Engineer: The surface this nanobody covers on its target, a DUF3846 domain-containing protein, is mostly helical, with an alanine-rich patch beside several glutamates.

The target sequence is: MSLVLRVDTDGGTTLMPWPGDQLQRGLLIRAGVGGPADPGIYHRRAVLHVHGNGQAERLPLNLSAWVLASVWRGFELPYGLYGTVMVTGPQSEALDADLVAEVQAVCEAVAEVRAEWQDRPPVGENAARAELLATGRHARDALRAATA

The starting nanobody is: QVQLQESGGGLVQAGGSLRLSCTTSGFLSVIYIMSWFRQAPGEEREFVGEIALRDGTTRYADSVKGRFTISRDNAKNTFYLQMNSLKTEDTAVYYCARRLSFRGGPGDTRYHYPWGQGTQVTVSS

The two are predicted to dock like this:
């Protein structure tokens, strides 16, 4: 089954069946992000669709998507990602199954660390970013080791 | 987010056996470790054992080693704690929880999330 992912700002992920009709795909992307969508490309087999005006409309930061983008590109993303993010393959194609698993693992791990922060808050923003980036890298590496 | 639900608790005579279940509400990535803890009245939660989803490796507290066994069914959504040769000291509320395989260690409750609601096990003499 062809699938894409919606990544919510709390880190939740939703698997979405992906129709063959390109017009429907475009509508689902815009509905998912809640407005016009801009593509972010941080992996050669994936596109992160992000609200084109999310910062200006004061949508919340999507820390899970930000970690995912940073891990995939190999370096910390120097800007935020705001609002719900849709993750597809290139040209609005379905996302490959190995990348679906990677998105789920990274986003779940990030969400879990953020939940831990209720009891153990980070000392500052730099420490928070470093911990989430390390978490994302470790989640990806653990998943790849288990499936290699 | 994933939710955990324990079941299978009850009243049993010393020397008896019980099997507890922990059911998850969704997909569980192989990056997790599933753990059992217990808590007697007035005490802190105590580590019982864990199973790594990656390879099925188990680890147990010394107090239950040889008597308790953690296993997983092929469907990957249910985990079991088989408790044999039960003692009155095993009386507690039993909880399942999960941790990331790369954070914390066995028994480190700070890195376990989420937790189930617990199931009561009572061992009578």
């Amino acid at each position: 089954m062809s699938l894409v992912l919606r990544v919510d700002t709390d880190g939740g992920t939703t698997l979405m069946p992906w129709p063959g009709d390109q017009l429907q795909r475009g509508l689902l992307i815009r509905a998912g992000v809640g407005g016009p969508a801009d593509p972010g490309i941080y992996h050669r087999r994936a596109v992160l669709h992000v609200h084109g005006n999310g910062q200006a409309e004061r949508l919340p930061l999507n820390l899970s998507a930000w970690v995912l983008a940073s891990v995939w590109r190999g370096f910390e993303l120097p800007y935020g990602l705001y609002g719900t993010v849709m993750v597809t393959g290139p040209q609005s194609e379905a996302l490959d199954a190995d990348l679906v698993a990677e998105v789920q693992a990274v986003c779940e791990a990030v969400a879990e660390v953020r939940a831990e922060w209720q009891d153990r808050p980070p000392v500052g923003e730099n420490a928070a970013r470093a911990e989430l980036l390390a978490t994302g890298r470790h989640a990806r590496d653990a998943l790849r080791a288990a499936t290699a | 987010q994933v939710q955990l639900q324990e079941s299978g608790g009850g009243l049993v005579q010393a020397g008896g056996s019980l099997r507890l279940s922990c059911t998850t509400s969704g997909f569980l990535s192989v990056i997790y470790i599933m753990s059992w803890f217990r808590q007697a009245p007035g005490e802190e939660r105590e580590f019982v054992g864990e199973i790594a989803l990656r390879d099925g490796t188990t680890r147990y507290a010394d107090s239950v080693k040889g008597r308790f066994t953690i296993s997983r069914d092929n469907a990957k959504n249910t985990f079991y704690l088989q408790m044999n040769s039960l003692k009155t000291e095993d009386t507690a509320v039993y909880y399942c929880a999960r941790r990331l395989s790369f954070r914390g260690g066995p028994g480190d409750t700070r890195y376990h999330y989420p937790w189930g609601q617990g199931t009561q096990v009572t061992v009578s003499s």

Analyst: All the structures and binding effects here come from computation rather than measurement. Numbering runs sequentially along each chain, without an antibody scheme. Each variant is compared with its parent sequence, the best design so far.

Engineer: In the binder's CDR1, Tyr32 just grazes target Glu108, Ala109 and Glu112. What does p.Tyr32Leu do?

Analyst: Predicted affinity falls sharply, and no reliable binding pose emerges. Leucine cannot hydrogen bond through its side chain, which may make it a poor neighbor for these glutamates.

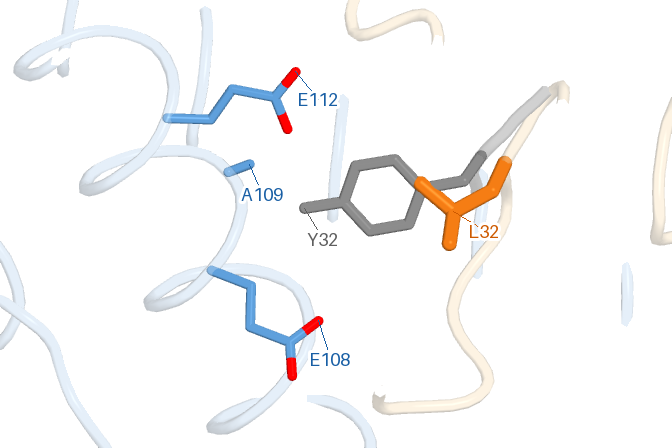
The p.Tyr32Leu swap laid onto the parent's pose, with the old side chain gray, the new one orange, and target Glu108, Ala109 and Glu112 blue. In every panel, a dashed line is a polar contact in that particular model; the text follows the consensus of the predictions, so the two can differ.

Engineer: Binder Val30, also in CDR1, rests against target Ala146. How does p.Val30Met fare?

Analyst: It is expected to reduce affinity. The variant's placement is uncertain, though a longer side chain may be hard to accommodate here.

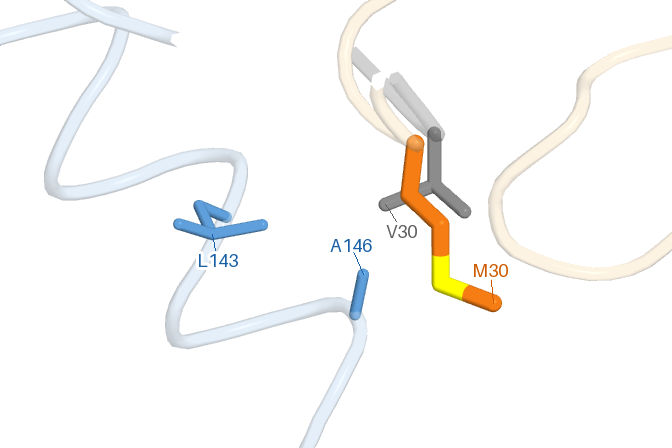
The p.Val30Met swap beside target Leu143 and Ala146.

Engineer: In CDR3, Tyr113 lies against target Glu112 and Ala115. What about p.Tyr113Thr?

Analyst: Predicted affinity is about level, so the parent sequence stays. Threonine still touches Glu112, suggesting that the aromatic ring adds little.

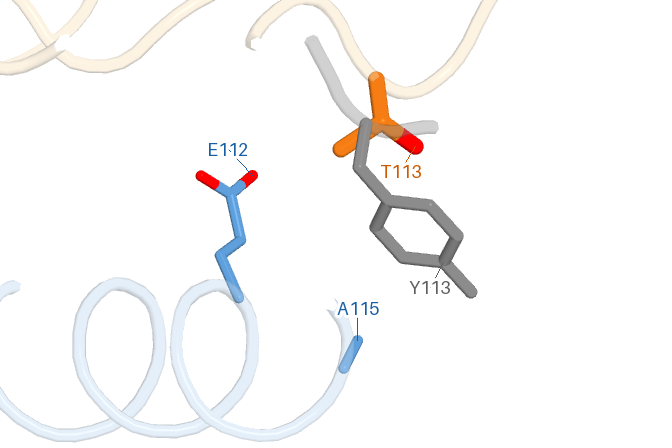
The p.Tyr113Thr swap with target Glu112 and Ala115.

Engineer: CDR3's Phe102 sits on target Thr135, His138 and Ala139. What follows from p.Phe102Tyr?

Analyst: That swap is predicted to diminish binding. There is no dependable pose to inspect, but the added hydroxyl may suit this snug, partly nonpolar site poorly.

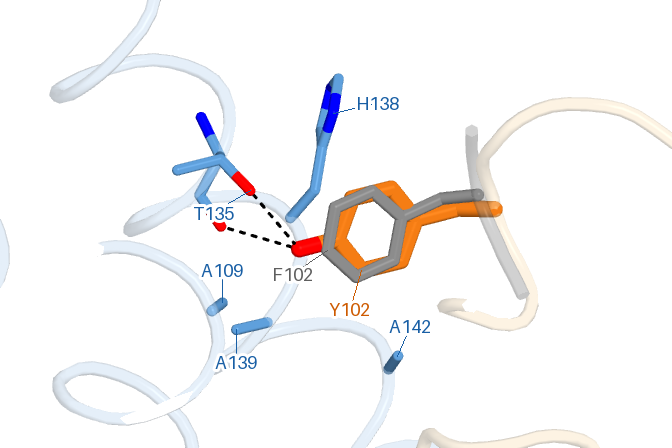
The p.Phe102Tyr swap among target Thr135, His138 and Ala139.

Engineer: And p.Leu100Trp, where the CDR3 leucine meets target Ala109 and Glu112?

Analyst: Predicted affinity falls. The complex cannot be modelled with confidence; perhaps tryptophan is too bulky to lie against this helix.

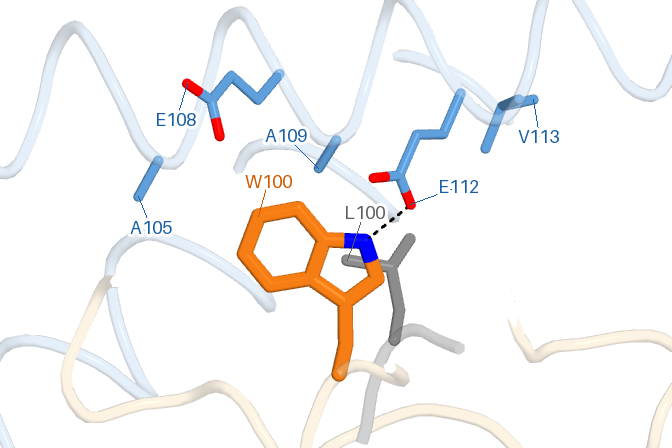
The p.Leu100Trp swap near target Glu108, Ala109 and Glu112.

Engineer: Back at the binder valine touching target Ala146, what does p.Val30Tyr give?

Analyst: It is expected to reduce affinity, and leaves the pose unresolved. Together with methionine, this suggests that larger side chains fit poorly at position 30.

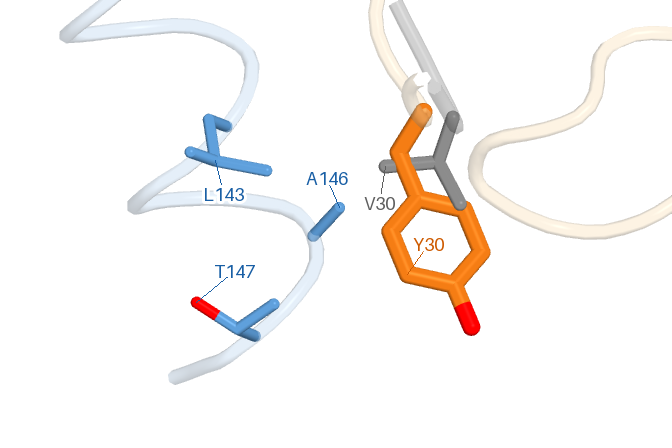
The p.Val30Tyr swap beside target Leu143, Ala146 and Thr147.

Engineer: Tyr111 in CDR3 brushes target Glu112, Glu116 and Arg120. How about p.Tyr111Trp?

Analyst: Binding is predicted to diminish. No trustworthy pose results, and the tyrosine's light contacts do not explain the loss.

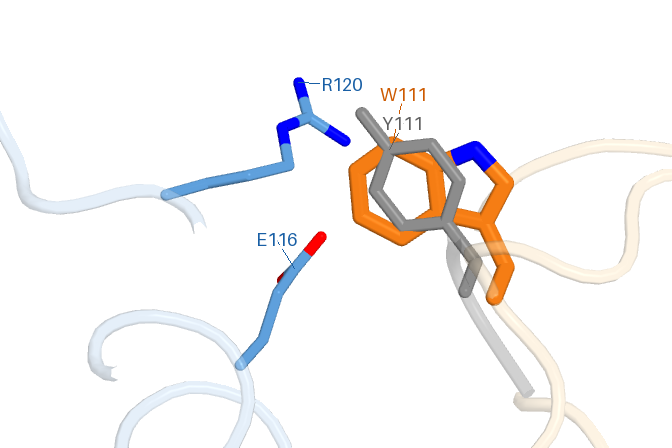
The p.Tyr111Trp swap with target Glu116 and Arg120.

Engineer: CDR1's Phe27 makes glancing contact with target Gln104 and Glu108. What happens with p.Phe27Met?

Analyst: Predicted affinity hardly moves, and the swap is not kept. Methionine finds no lasting contact, so this position seems peripheral.

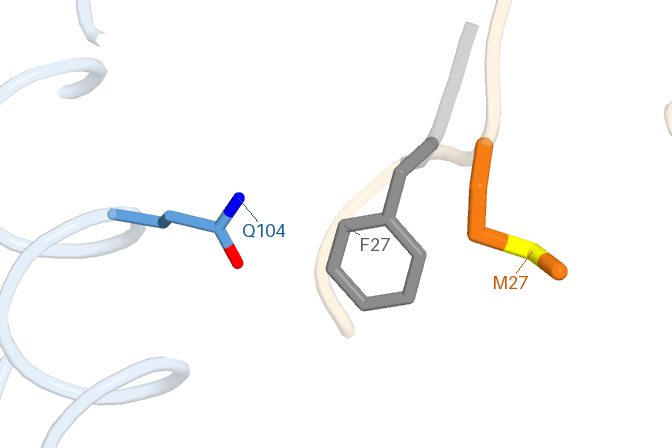
The p.Phe27Met swap near target Gln104.

Engineer: In CDR2, Arg54 leans on target Ala146. What does p.Arg54Ser do?

Analyst: Predicted affinity rises, and this variant becomes the parent sequence. Serine touches the same alanine, so the contacts offer no clear explanation. Possibly a small side chain is easier to settle there than a long, charged one with no acidic partner.

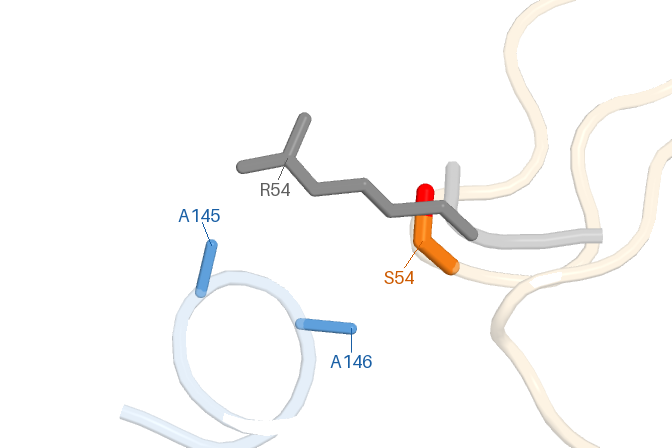
The p.Arg54Ser swap beside target Ala145 and Ala146.

Engineer: In that parent, binder Tyr113 only skims target Glu112. What about p.Tyr113Arg?

Analyst: It is predicted to boost binding, and is carried forward with Ser54. Arginine forms a salt bridge with Glu112 and lies against target Ala115, although binder Ile31 loses contact with target Ala139. The charge pairing probably supplies something neither tyrosine nor threonine can.

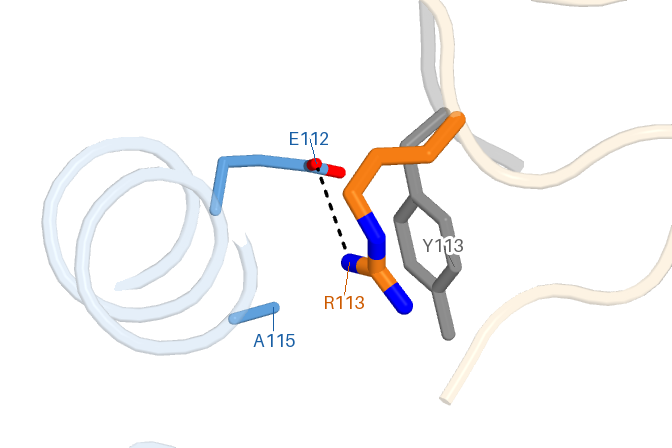
The p.Tyr113Arg swap with target Glu112 and Ala115.

Engineer: CDR3's Arg103 touches target Val113 and forms salt bridges with Glu116 and Glu131. How does p.Arg103Lys compare?

Analyst: Predicted affinity falls. Lysine keeps those contacts, but its positive charge sits near target Arg120. Arginine has that same neighbor in the starting design, so repulsion is a doubtful explanation. Its broad guanidinium group may simply span the glutamates better.

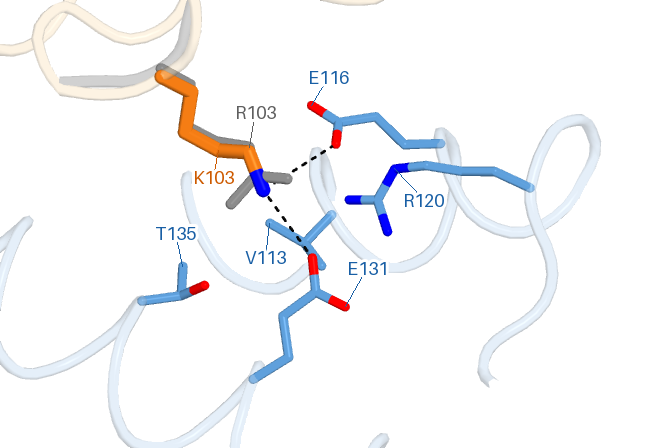
The p.Arg103Lys swap among target Val113, Glu116, Arg120 and Glu131.

Engineer: Binder Tyr32 now rests against target Glu108 and Glu112 and hydrogen bonds to them. What comes of p.Tyr32Glu?

Analyst: This is expected to reduce affinity greatly. The hydrogen bonds disappear and a negative charge lands near Glu108. Repulsion probably adds to the loss, even though binder Ile31 regains target Ala139.

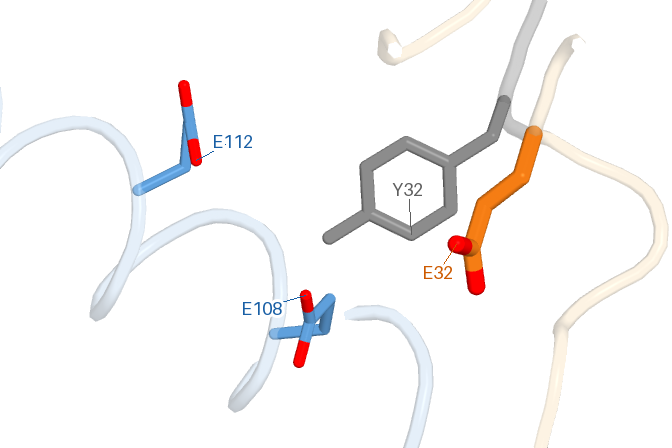
The p.Tyr32Glu swap facing target Glu108 and Glu112.

Engineer: Gly56 in CDR2 has no consistent contact with the target. And p.Gly56Asp?

Analyst: Predicted affinity is essentially unchanged, so glycine stays. Aspartate does not engage the target either, which probably explains the indifference. Binder Phe27 loses its contact with target Gln104 at no evident cost.

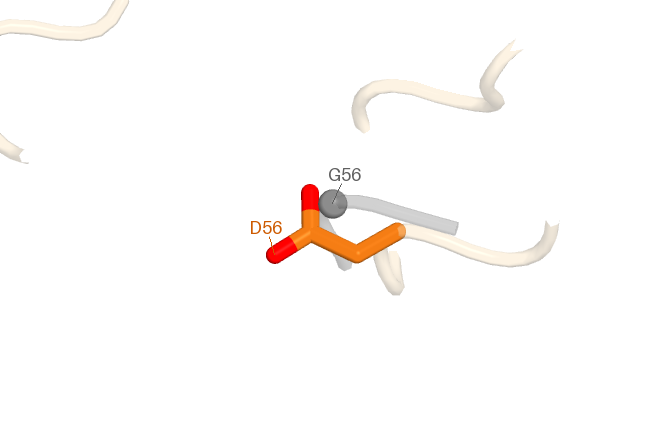
The p.Gly56Asp swap, with no target residue near enough to draw.

Engineer: What about p.Arg103Ser, at the binder arginine that reaches target Val113, Glu116 and Glu131?

Analyst: It is predicted to diminish binding. Serine only grazes target Val113, Glu116 and Arg120, and the salt bridges vanish. Other contacts shift too, with binder Ile31 trading target Ala105 and Ala142 for Glu108 and Ala109. Arginine's reach and charge may help hold the whole interface in register.

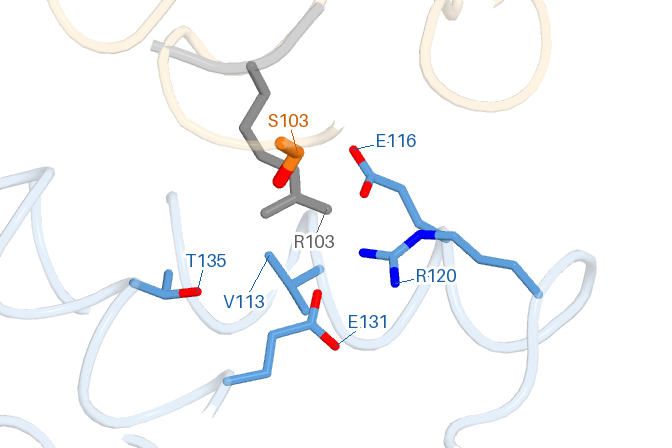
The p.Arg103Ser swap among target Val113, Glu116, Arg120 and Glu131.

Engineer: Take p.Tyr32Asn, replacing the binder tyrosine that hydrogen bonds to target Glu108 and Glu112. What happens?

Analyst: Predicted affinity rises sharply, and Asn32 joins Ser54 and Arg113 in the parent sequence. Asparagine hydrogen bonds to Glu108. Binder Ser29 now bonds to that glutamate too, through both backbone and side chain, and Ile31 recovers target Ala139. A compact, neutral donor may let CDR1 settle closer, whereas leucine lacks the donor and glutamate brings an opposing force.

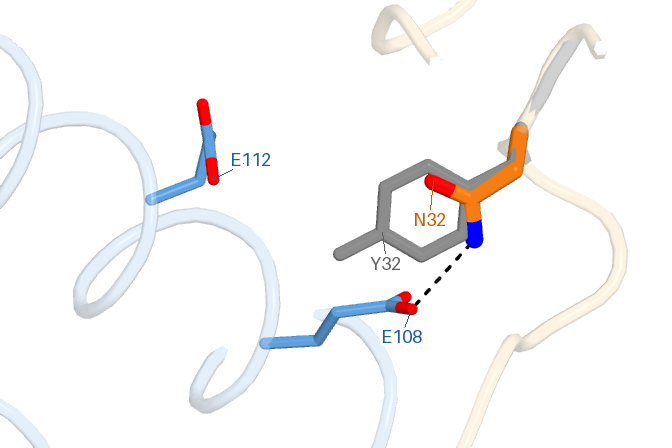
The p.Tyr32Asn swap facing target Glu108 and Glu112.

Engineer: Binder Phe102 still covers target Thr135, His138 and Ala139. What does p.Phe102Asp do?

Analyst: Binding is predicted to diminish greatly. Aspartate hydrogen bonds to Thr135 and touches His138, but leaves Ala139. CDR1 also shifts: Ile31 loses target Ala142 and Leu143, while binder Val30 picks up Leu143 and Ala146. A small, charged group apparently cannot replace the ring's nonpolar surface.

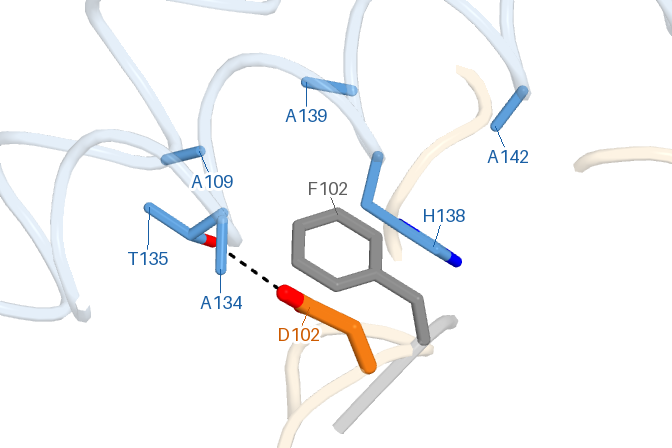
The p.Phe102Asp swap among target Thr135, His138, Ala139 and Ala142.

Engineer: And p.Phe102His, starting from those same phenylalanine contacts?

Analyst: Predicted affinity falls. Histidine keeps the contacts and adds hydrogen bonds to the side chain and backbone of target Thr135, while binder Ile31 loses target Ala105. Since tyrosine, aspartate and histidine are all more polar than phenylalanine, the cost of shedding water may outweigh any new bonding.

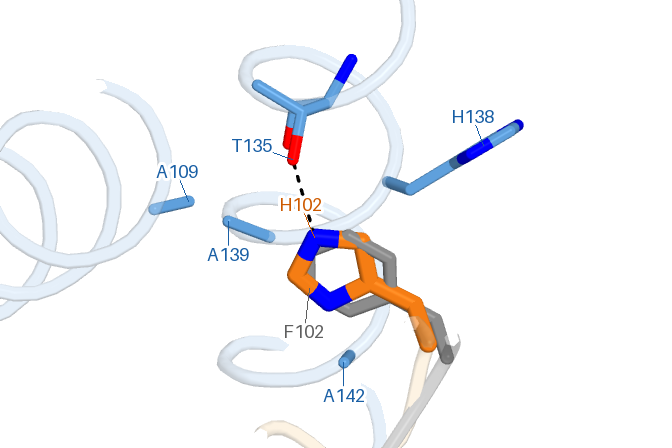
The p.Phe102His swap among target Thr135, His138 and Ala139.

Engineer: Binder Arg113 lies against target Glu112 in a salt bridge. How does p.Arg113Lys fare?

Analyst: It is expected to reduce affinity steeply. Lysine leaves Glu112, touching target Ala115 and pairing with Asp119 instead. Positive charge alone seems insufficient, and the particular pairing with Glu112 is probably what counts.

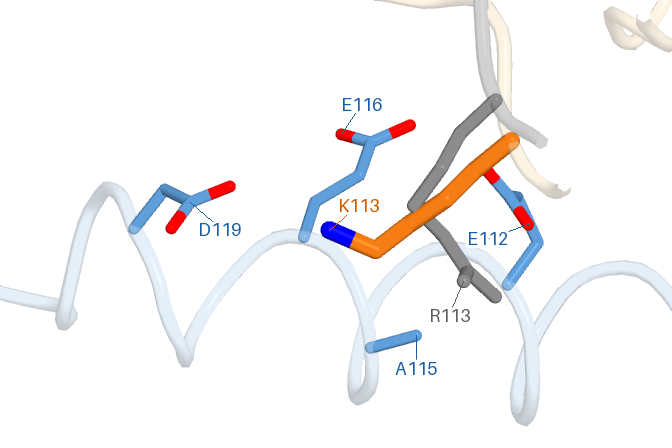
The p.Arg113Lys swap with target Glu112, Ala115 and Asp119.

Engineer: Which variant ranks highest overall?

Analyst: The one combining p.Tyr32Asn, p.Arg54Ser and p.Tyr113Arg. Together they are expected to enhance affinity greatly over the start, and the interface is modelled with confidence.

Its sequence is: QVQLQESGGGLVQAGGSLRLSCTTSGFLSVINIMSWFRQAPGEEREFVGEIALSDGTTRYADSVKGRFTISRDNAKNTFYLQMNSLKTEDTAVYYCARRLSFRGGPGDTRYHRPWGQGTQVTVSS

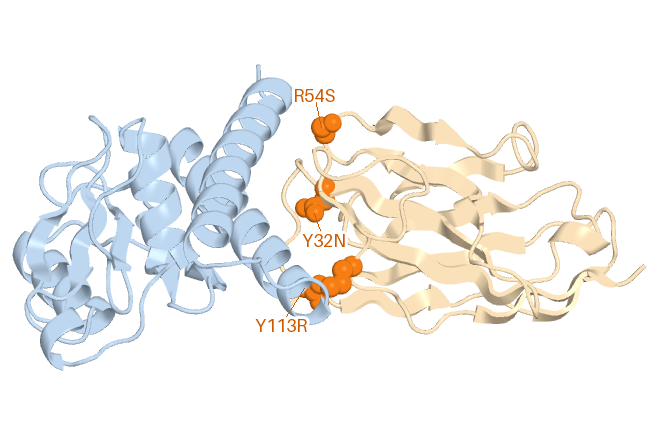
The whole final complex, with the target pale blue, the binder pale orange and the side chains that differ from the start as orange spheres.

Engineer: So what does this target want from a binder?

Analyst: The predictions favor nonpolar side chains over the alanine-rich patch. Binder Ile31 covers target Ala105, Ala139, Ala142 and Leu143, binder Leu100 meets Ala109, and binder Phe102 lies across Thr135, His138 and Ala139.

For the target's glutamates, they favor arginines in CDR3: Arg98 pairs with Glu108 and Glu112, Arg103 with Glu116 and Glu131, and Arg113 with Glu112. In CDR1, the small neutral donors Asn32 and Ser29 engage Glu108, and in CDR2, serine is preferred to arginine at position 54. The roles of Ser29, Ile31 and Arg98 rest on modelled contacts alone, since no variant changes them.

The predictions argue against extra bulk at binder positions 30, 100 and 111, more polar replacements for Phe102, and leucine or glutamate at position 32. They also favor keeping arginine itself at 103 and 113, where even lysine is expected to reduce affinity.